The target is a bacterial UPF0033 domain-containing protein.

Target sequence: MDEEIKSKIDLRGVICPMNFVKTKLALEELAQGERLEVILDEGDPMLNVPRSLTAEGHRIVRVEPFDETSEQFRVVVEKG

Starting minibinder sequence: FNSFADFQRWYDETVRPHPKAPRFERNVEVLRREWDGVVDRLENGSPDREADERLESAFLEAMGAFQTEILDQIQ

Modelled complex:
């Protein structure tokens, strides 16, 4: 069953903390309960961005490899 | 933080003396550069002031998150 993704952003190549800025702004465009899909590089972005989102009260709905390399991840976050 | 200058003062006092400080220097420079652009627009007649003020607020929040990330890595 496809989930309703309200907005999508691609943050590959974006280092901390600019990735925090971009995800916060994208979530401001959404109503509570709506979902944002974010593409993140593995490593520091995957460690820090979901942590920041959870600390701000959002929910990480899904995390999966973006492709077979597992060098990039698709993260779905629900605005809290 | 109320500005990048506040973040920079904290960083210089707490992080710069630490052996791991080089890990963050690129990120700090990117942050400074992008912040200066937002401030410049706000000072020089921003075409969409509300959007730039929201961006400014997002930067200040991101500095707090970045501070937490740095502290986790140096402790």
């Amino acid at each position: 069953m496809d989930e309703e993704i309200k907005s999508k952003i691609d943050l590959r190549g974006v280092i901390c903390p600019m990735n925090f800025v971009k995800t916060k702004l994208a979530l401001e465009e959404l109503a509570q309960g709506e979902r944002l899909e974010v593409i993140l590089d593995e490593g520091d972005p995957m460690l820090n961005v979901p942590r920041s989102l959870t600390a701000e009260g959002h929910r990480i709905v899904r995390v999966e490899p973006f492709d077979e390399t597992s060098e990039q991840f698709r993260v779905v976050v629900e605005k809290g | 933080f109320n500005s990048f200058a506040d973040f920079q003062r904290w960083y210089d006092e707490t992080v710069r003396p630490h052996p791991k400080a080089p890990r963050f220097e690129r990120n700090v420079e990117v942050l400074r550069r992008e912040w200066d652009g937002v401030v410049d627009r706000l000072e020089n007649g921003s075409p969409d002031r509300e959007a730039d003020e929201r961006l400014e607020s997002a930067f200040l929040e991101a500095m707090g998150a970045f501070q937490t990330e740095i502290l986790d890595q140096i402790q």

Nothing here was measured experimentally; all structures and binding effects are computational predictions.

## Step 1: A62I

Under A62I, binding to the target is predicted to be far worse. A62, in the binder's third helix, rests against target F20, and with isoleucine there the complex cannot be modelled reliably. A likely reason is that the helix lies too close to the target to admit a branched side chain. The starting sequence remains the working design.

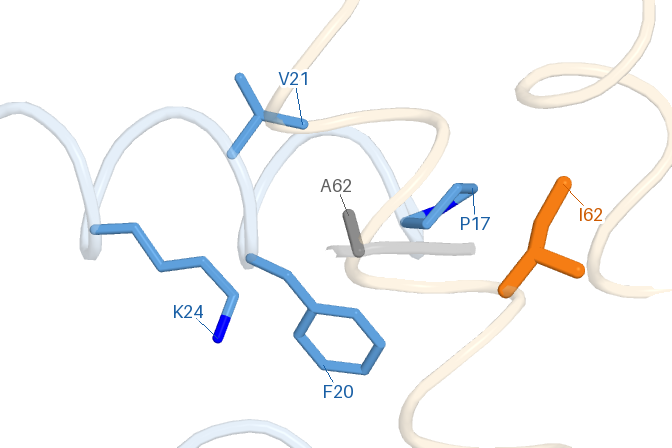
A62I overlaid on the earlier pose, with the old side chain gray, the new one orange and target P17, F20, V21 and K24 blue. Throughout, dashed lines are the polar contacts of just the one model drawn; the text goes by what most predictions agree on, which may be fewer bonds.

## Step 2: N27Y

The computed affinity of the N27Y variant comes out far behind the working design's. In the binder's second helix, N27 touches target I15 and C16 and hydrogen-bonds to the C16 backbone. Tyrosine yields no dependable binding arrangement, probably because its long ring cannot reproduce the short amide's bond in the same space. N27 stays.

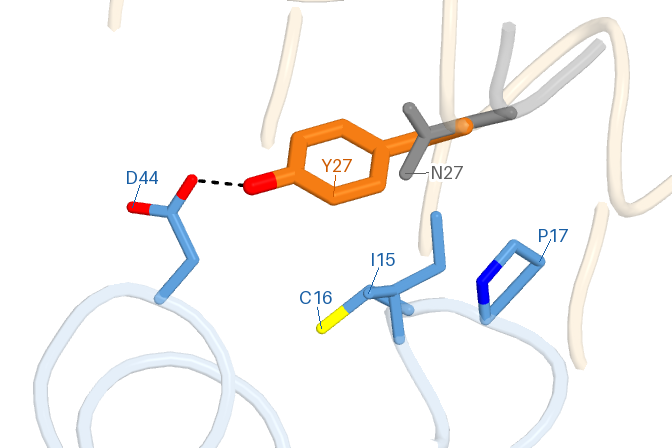
N27Y beside target I15, C16, P17 and D44.

## Step 3: D72W

The D72W variant is expected to bind far less tightly than the working design. Binder D72, in the third helix, forms a salt bridge with target R51. Tryptophan replaces that negative charge with a bulky neutral ring, and the binder's placement becomes uncertain. Either the lost charge or the added bulk could be responsible. D72 is kept.

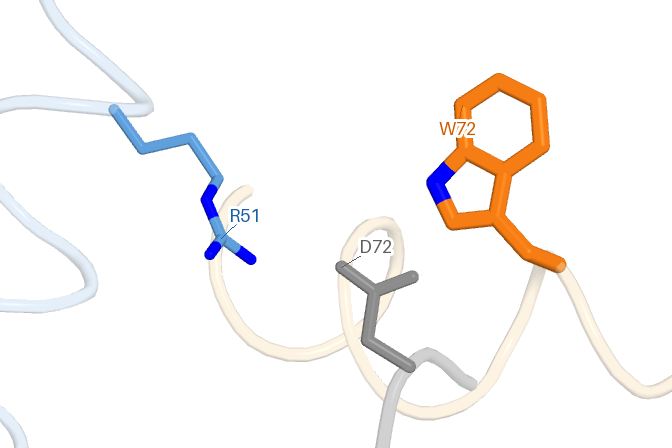
D72W superimposed on the earlier pose, with target R51.

## Step 4: F59M

For F59M, we'd expect binding to be much stronger than the working design's. In the binder's third helix, F59 contacts target M18 and V21, whereas methionine touches only V21. Elsewhere, binder E69 no longer sits close to the like-charged target D44. The flexible methionine may fit this hydrophobic surface more comfortably than a rigid ring, though the contacts hardly explain so large a gain. F59M is carried forward.

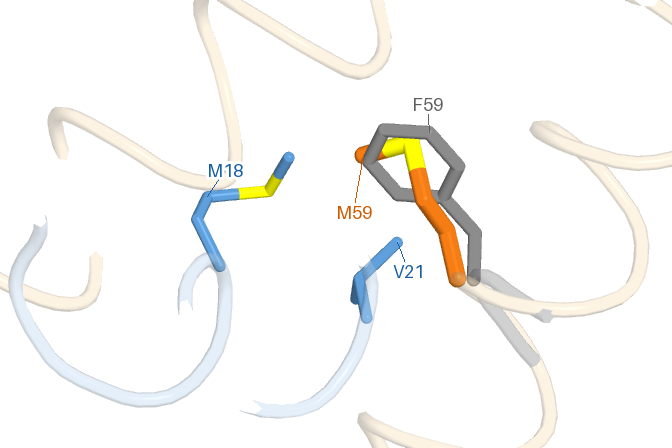
F59M with target M18 and V21.

## Step 5: E61V

The predictions class E61V as affinity-enhancing. Binder E61, in the third helix, lies against target K24 and forms a salt bridge with it, but is also near the negatively charged target E56. Valine keeps the packing and has neither charge interaction. Escaping the repulsion while offering a nonpolar surface to the lysine's hydrocarbon stem seems to outweigh the lost bridge. E61V joins the working design.

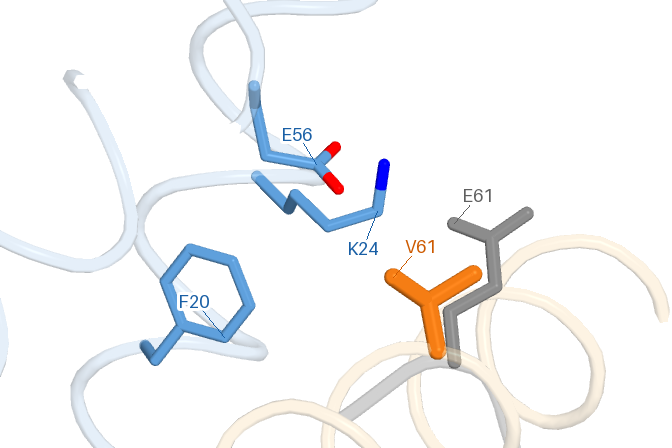
E61V with target F20, K24 and E56.

## Step 6: V61I

Under V61I, predicted binding is essentially unaffected. Isoleucine leans on target K24 just as valine does, and its extra carbon finds no new partner. Both are branched and hydrophobic, which appears to be enough here. The working design keeps V61.

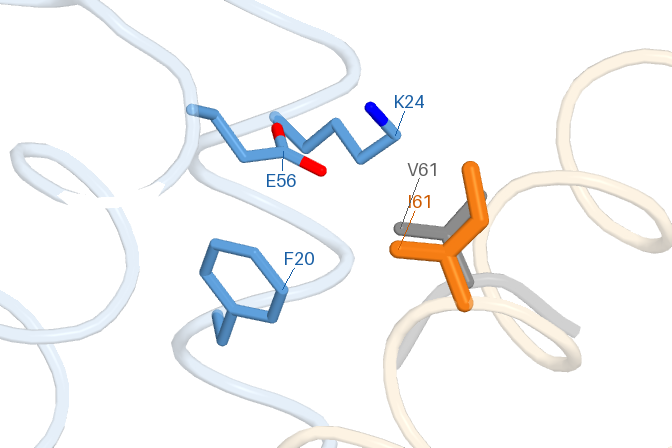
V61I near target F20, K24 and E56.

## Step 7: E69K

Set against the working design, the E69K variant comes out behind in modelled affinity. Binder E69, in the third helix, touches and hydrogen-bonds to target N48, and in the current model is again near target D44. Lysine removes that like-charge pairing and still touches N48, but the hydrogen bond goes, as does binder N27's packing against target C16. Those losses may outweigh any benefit of reversing the charge. E69 stays.

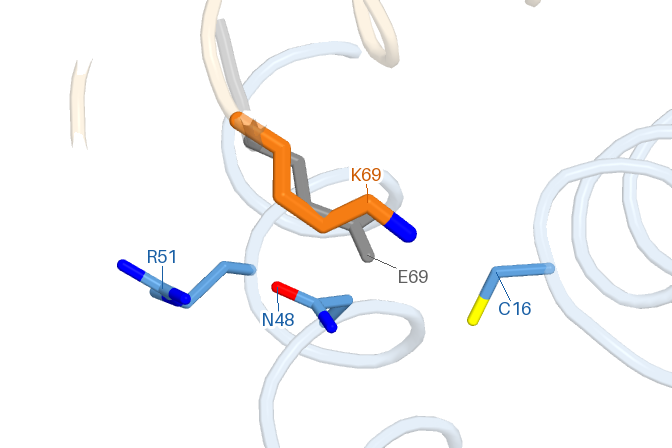
E69K with target C16, N48 and R51.

## Step 8: R26K

By prediction, the R26K variant should bind much less tightly than the working design. R26, in the binder's second helix, lies against target I15, while lysine makes no lasting contact with the target. The binder also shifts, and its N27 stops packing against target C16. Since both side chains are positive, shape probably matters more than charge here. R26 is retained.

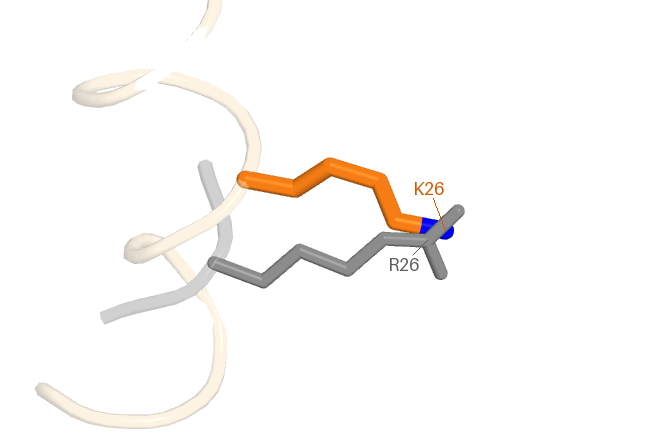
R26K with the old binder overlaid on the new pose, and no target residue near enough to draw.

## Step 9: V61T

For V61T, we'd expect far weaker binding than the working design's. Binder V61 rests on target K24, but the threonine variant has no reliable bound structure. Threonine is nearly the same shape, with a hydroxyl in place of a methyl, so the cost may come from putting a polar group close to the helix where carbon packed before. V61 stays.

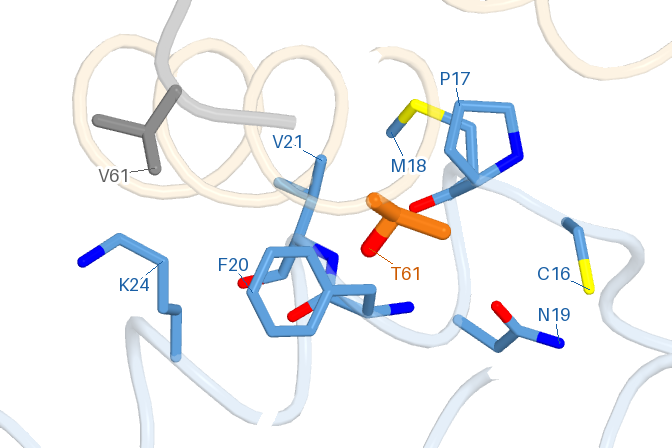
V61T placed on the earlier pose, with target C16, P17, M18, N19, F20, V21 and K24.

## Step 10: A65F

A65F is computed to be an affinity-enhancing change. Binder A65, in the third helix, reaches only target F20. Phenylalanine keeps that contact and extends to target S52, A55 and E56, while binder V61 now meets F20 too. The ring appears to fill room along the target's helices that alanine leaves empty. A65F enters the working design.

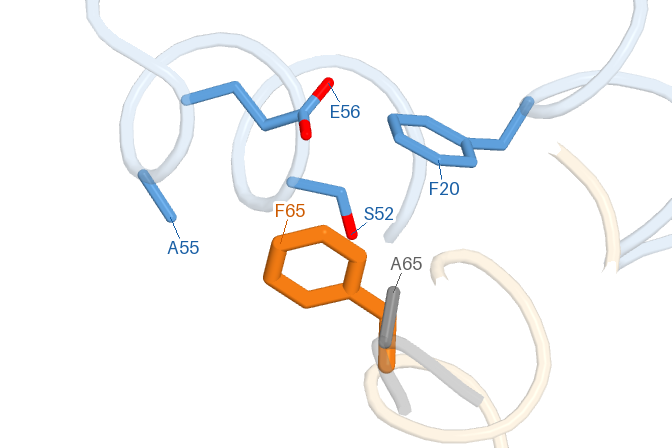
A65F with target F20, S52, A55 and E56.

## Step 11: F65H

Under F65H, modelled binding is about the same. Histidine preserves the contacts with target F20, S52 and E56, loses A55 and adds a hydrogen bond to E56. That bond may compensate for the smaller ring's reduced packing. With no clear gain, the binder keeps F65.

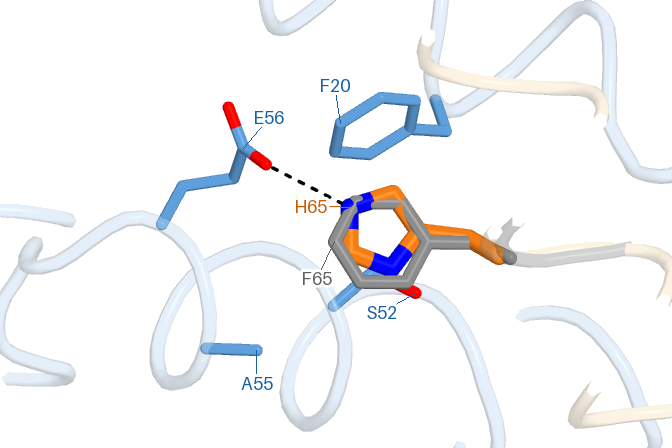
F65H beside target F20, S52, A55 and E56.

## Step 12: F65M

The predicted affinity of the F65M variant falls far behind the working design's. Where the binder's ring spans target F20, S52, A55 and E56, methionine gives no convincing complex. Hydrophobicity alone seems insufficient, perhaps because a flexible chain lacks the ring's broad, flat face. F65 remains.

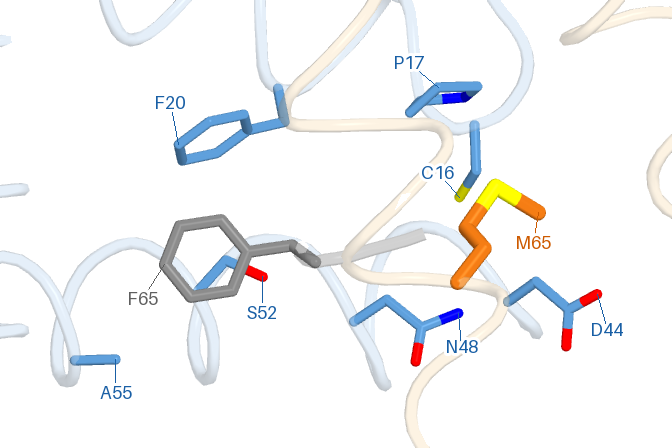
F65M overlaid on the earlier pose, with target C16, P17, F20, D44, N48, S52 and A55.

## Step 13: F65Y

The F65Y variant is expected to bind about as well as the working design. Tyrosine covers the same target residues as phenylalanine and hydrogen-bonds to target E56, while binder A62 loses touch with target P17. A new hydrogen bond need not help, since its partners must give up bonds to water. F65 is kept.

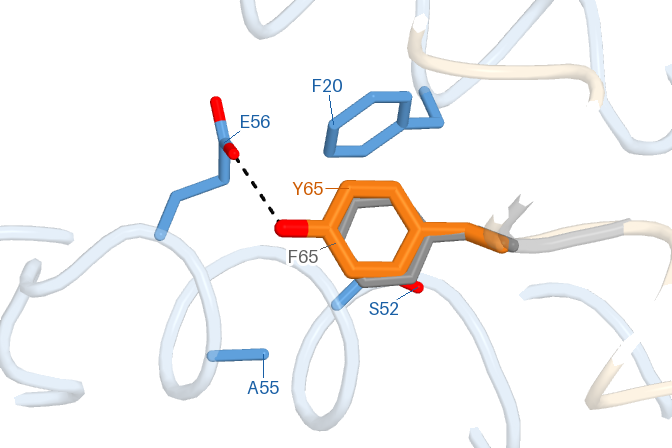
F65Y with target F20, S52, A55 and E56.

## Step 14: R26Q

For R26Q, we'd expect binding on par with the working design's. Glutamine maintains arginine's contact with target I15, which lysine lost. This suggests that binder position 26 needs to hold that contact and can do so without a positive charge. R26 stays.

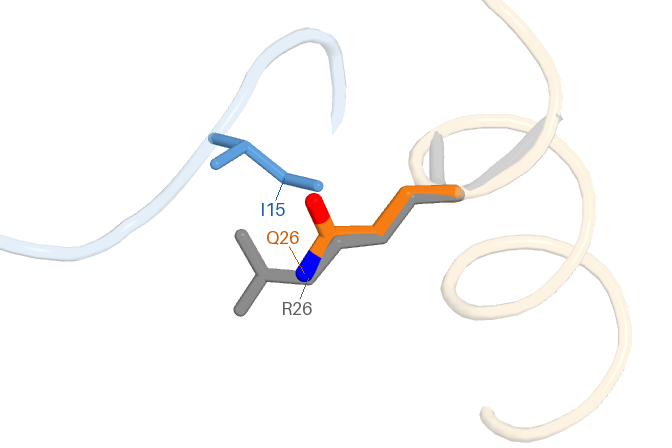
R26Q next to target I15.

## Step 15: F65D

The predictions class F65D as strongly affinity-reducing. Aspartate still touches target F20 and gains a salt bridge to K24 and a hydrogen bond to S52, but it gives up the ring's wider packing and brings a negative charge near target E56. Binder A58, V61 and A62 also lose their respective contacts with target K24, F20 and P17. The new polar bonds apparently cannot repay these costs, and F65 is retained.

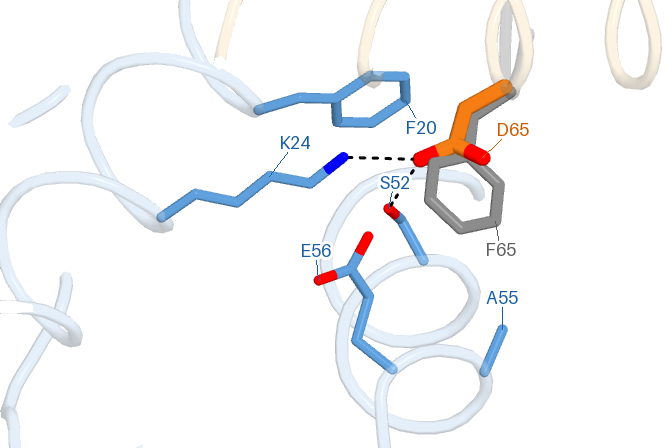
F65D among target F20, K24, S52, A55 and E56.

## Step 16: F65I

Under F65I, computed binding is far worse. Without the ring that bridges target F20 and the helix carrying S52, the binder cannot be placed with confidence. Isoleucine branches next to the backbone, so it may crowd the interface without reaching as far as a ring. The working design is unchanged.

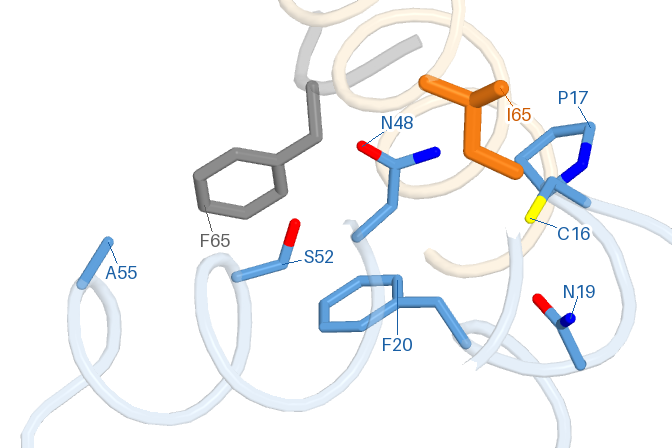
F65I superimposed on the earlier pose, with target C16, P17, N19, F20, N48, S52 and A55.

## Step 17: E69F

The E69F variant comes out about even with the working design in predicted affinity. At this stage binder E69 only packs against target N48. Phenylalanine adds target D44 and L47, and binder F66 picks up target C16. The extra contact may bring little because the ring covers a partly polar surface. E69 stays.

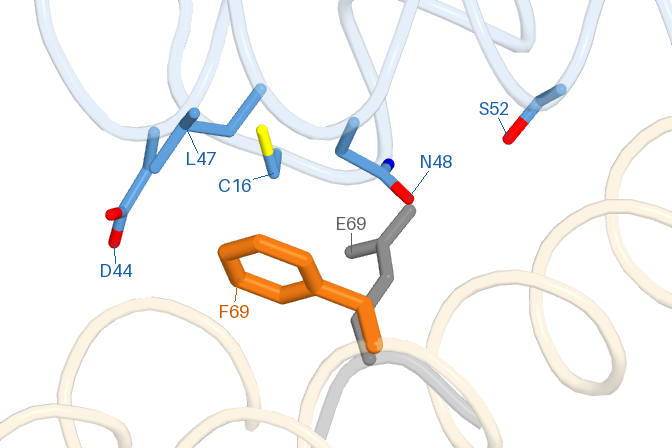
E69F with target C16, D44, L47, N48 and S52.

## Step 18: A62E

By prediction, the A62E variant should bind far less tightly than the working design. Binder A62 nestles against target P17 and F20; glutamate instead touches F20 and V21 and forms a salt bridge with target K24. Meanwhile binder A58 and V61 lose contact with K24, and V61 with F20 as well. As with isoleucine, a larger side chain seems to disrupt a close fit. A62 is kept.

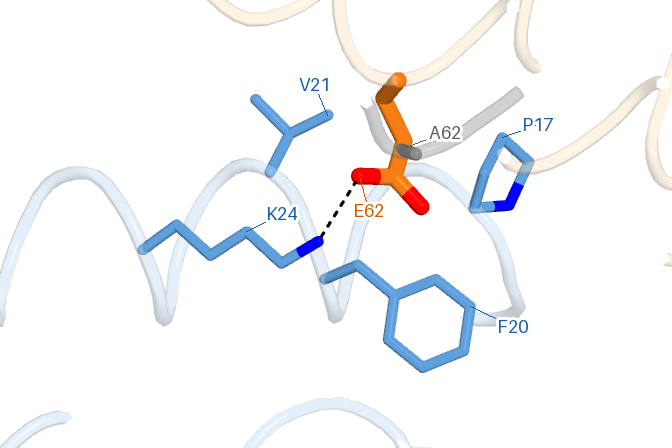
A62E with target P17, F20, V21 and K24.

## The final design

The best design overall is F59M/E61V/A65F, predicted to bind far better than the start, with a confidently modelled interface.

Final sequence: FNSFADFQRWYDETVRPHPKAPRFERNVEVLRREWDGVVDRLENGSPDREADERLESAMLVAMGFFQTEILDQIQ

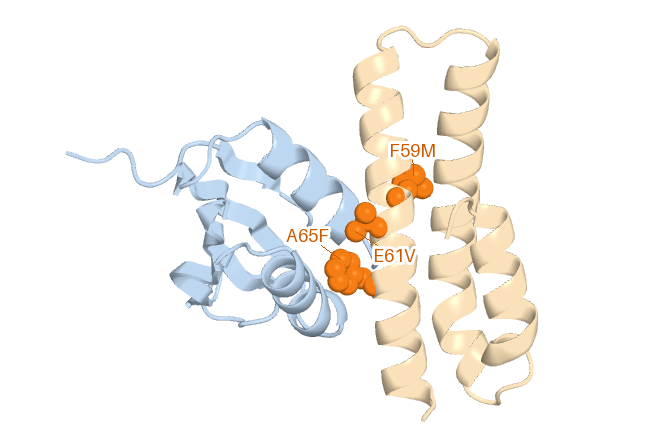
The whole final complex, with the target pale blue, the binder pale orange and the side chains that differ from the start as orange spheres.

## What this target wants

The predictions favor a closely fitted, mostly nonpolar face on the binder's third helix, laid across target P17, F20, V21, K24 and L25. On that face they prefer methionine to phenylalanine at 59, valine or isoleucine at 61, and the small alanine at 62. Binder position 65 does best with an aromatic ring (phenylalanine, tyrosine or histidine) reaching from target F20 to S52 and E56.

Around this core, they favor binder arginine or glutamine at 26 against target I15, asparagine at 27 bonded to the target's C16 backbone, and aspartate at 72 paired with target R51. Binder position 69 accepts either glutamate or phenylalanine.

The binder changes they disfavor are larger side chains at 62, threonine at 61, methionine, isoleucine or aspartate at 65, lysine at 26 or 69, and bulky rings in place of N27 or D72. A salt bridge to target K24 is not worth pursuing at the expense of packing: at binder positions 61, 62 and 65 alike, a well-fitted nonpolar residue is predicted to bind better than the acidic one that makes the bridge.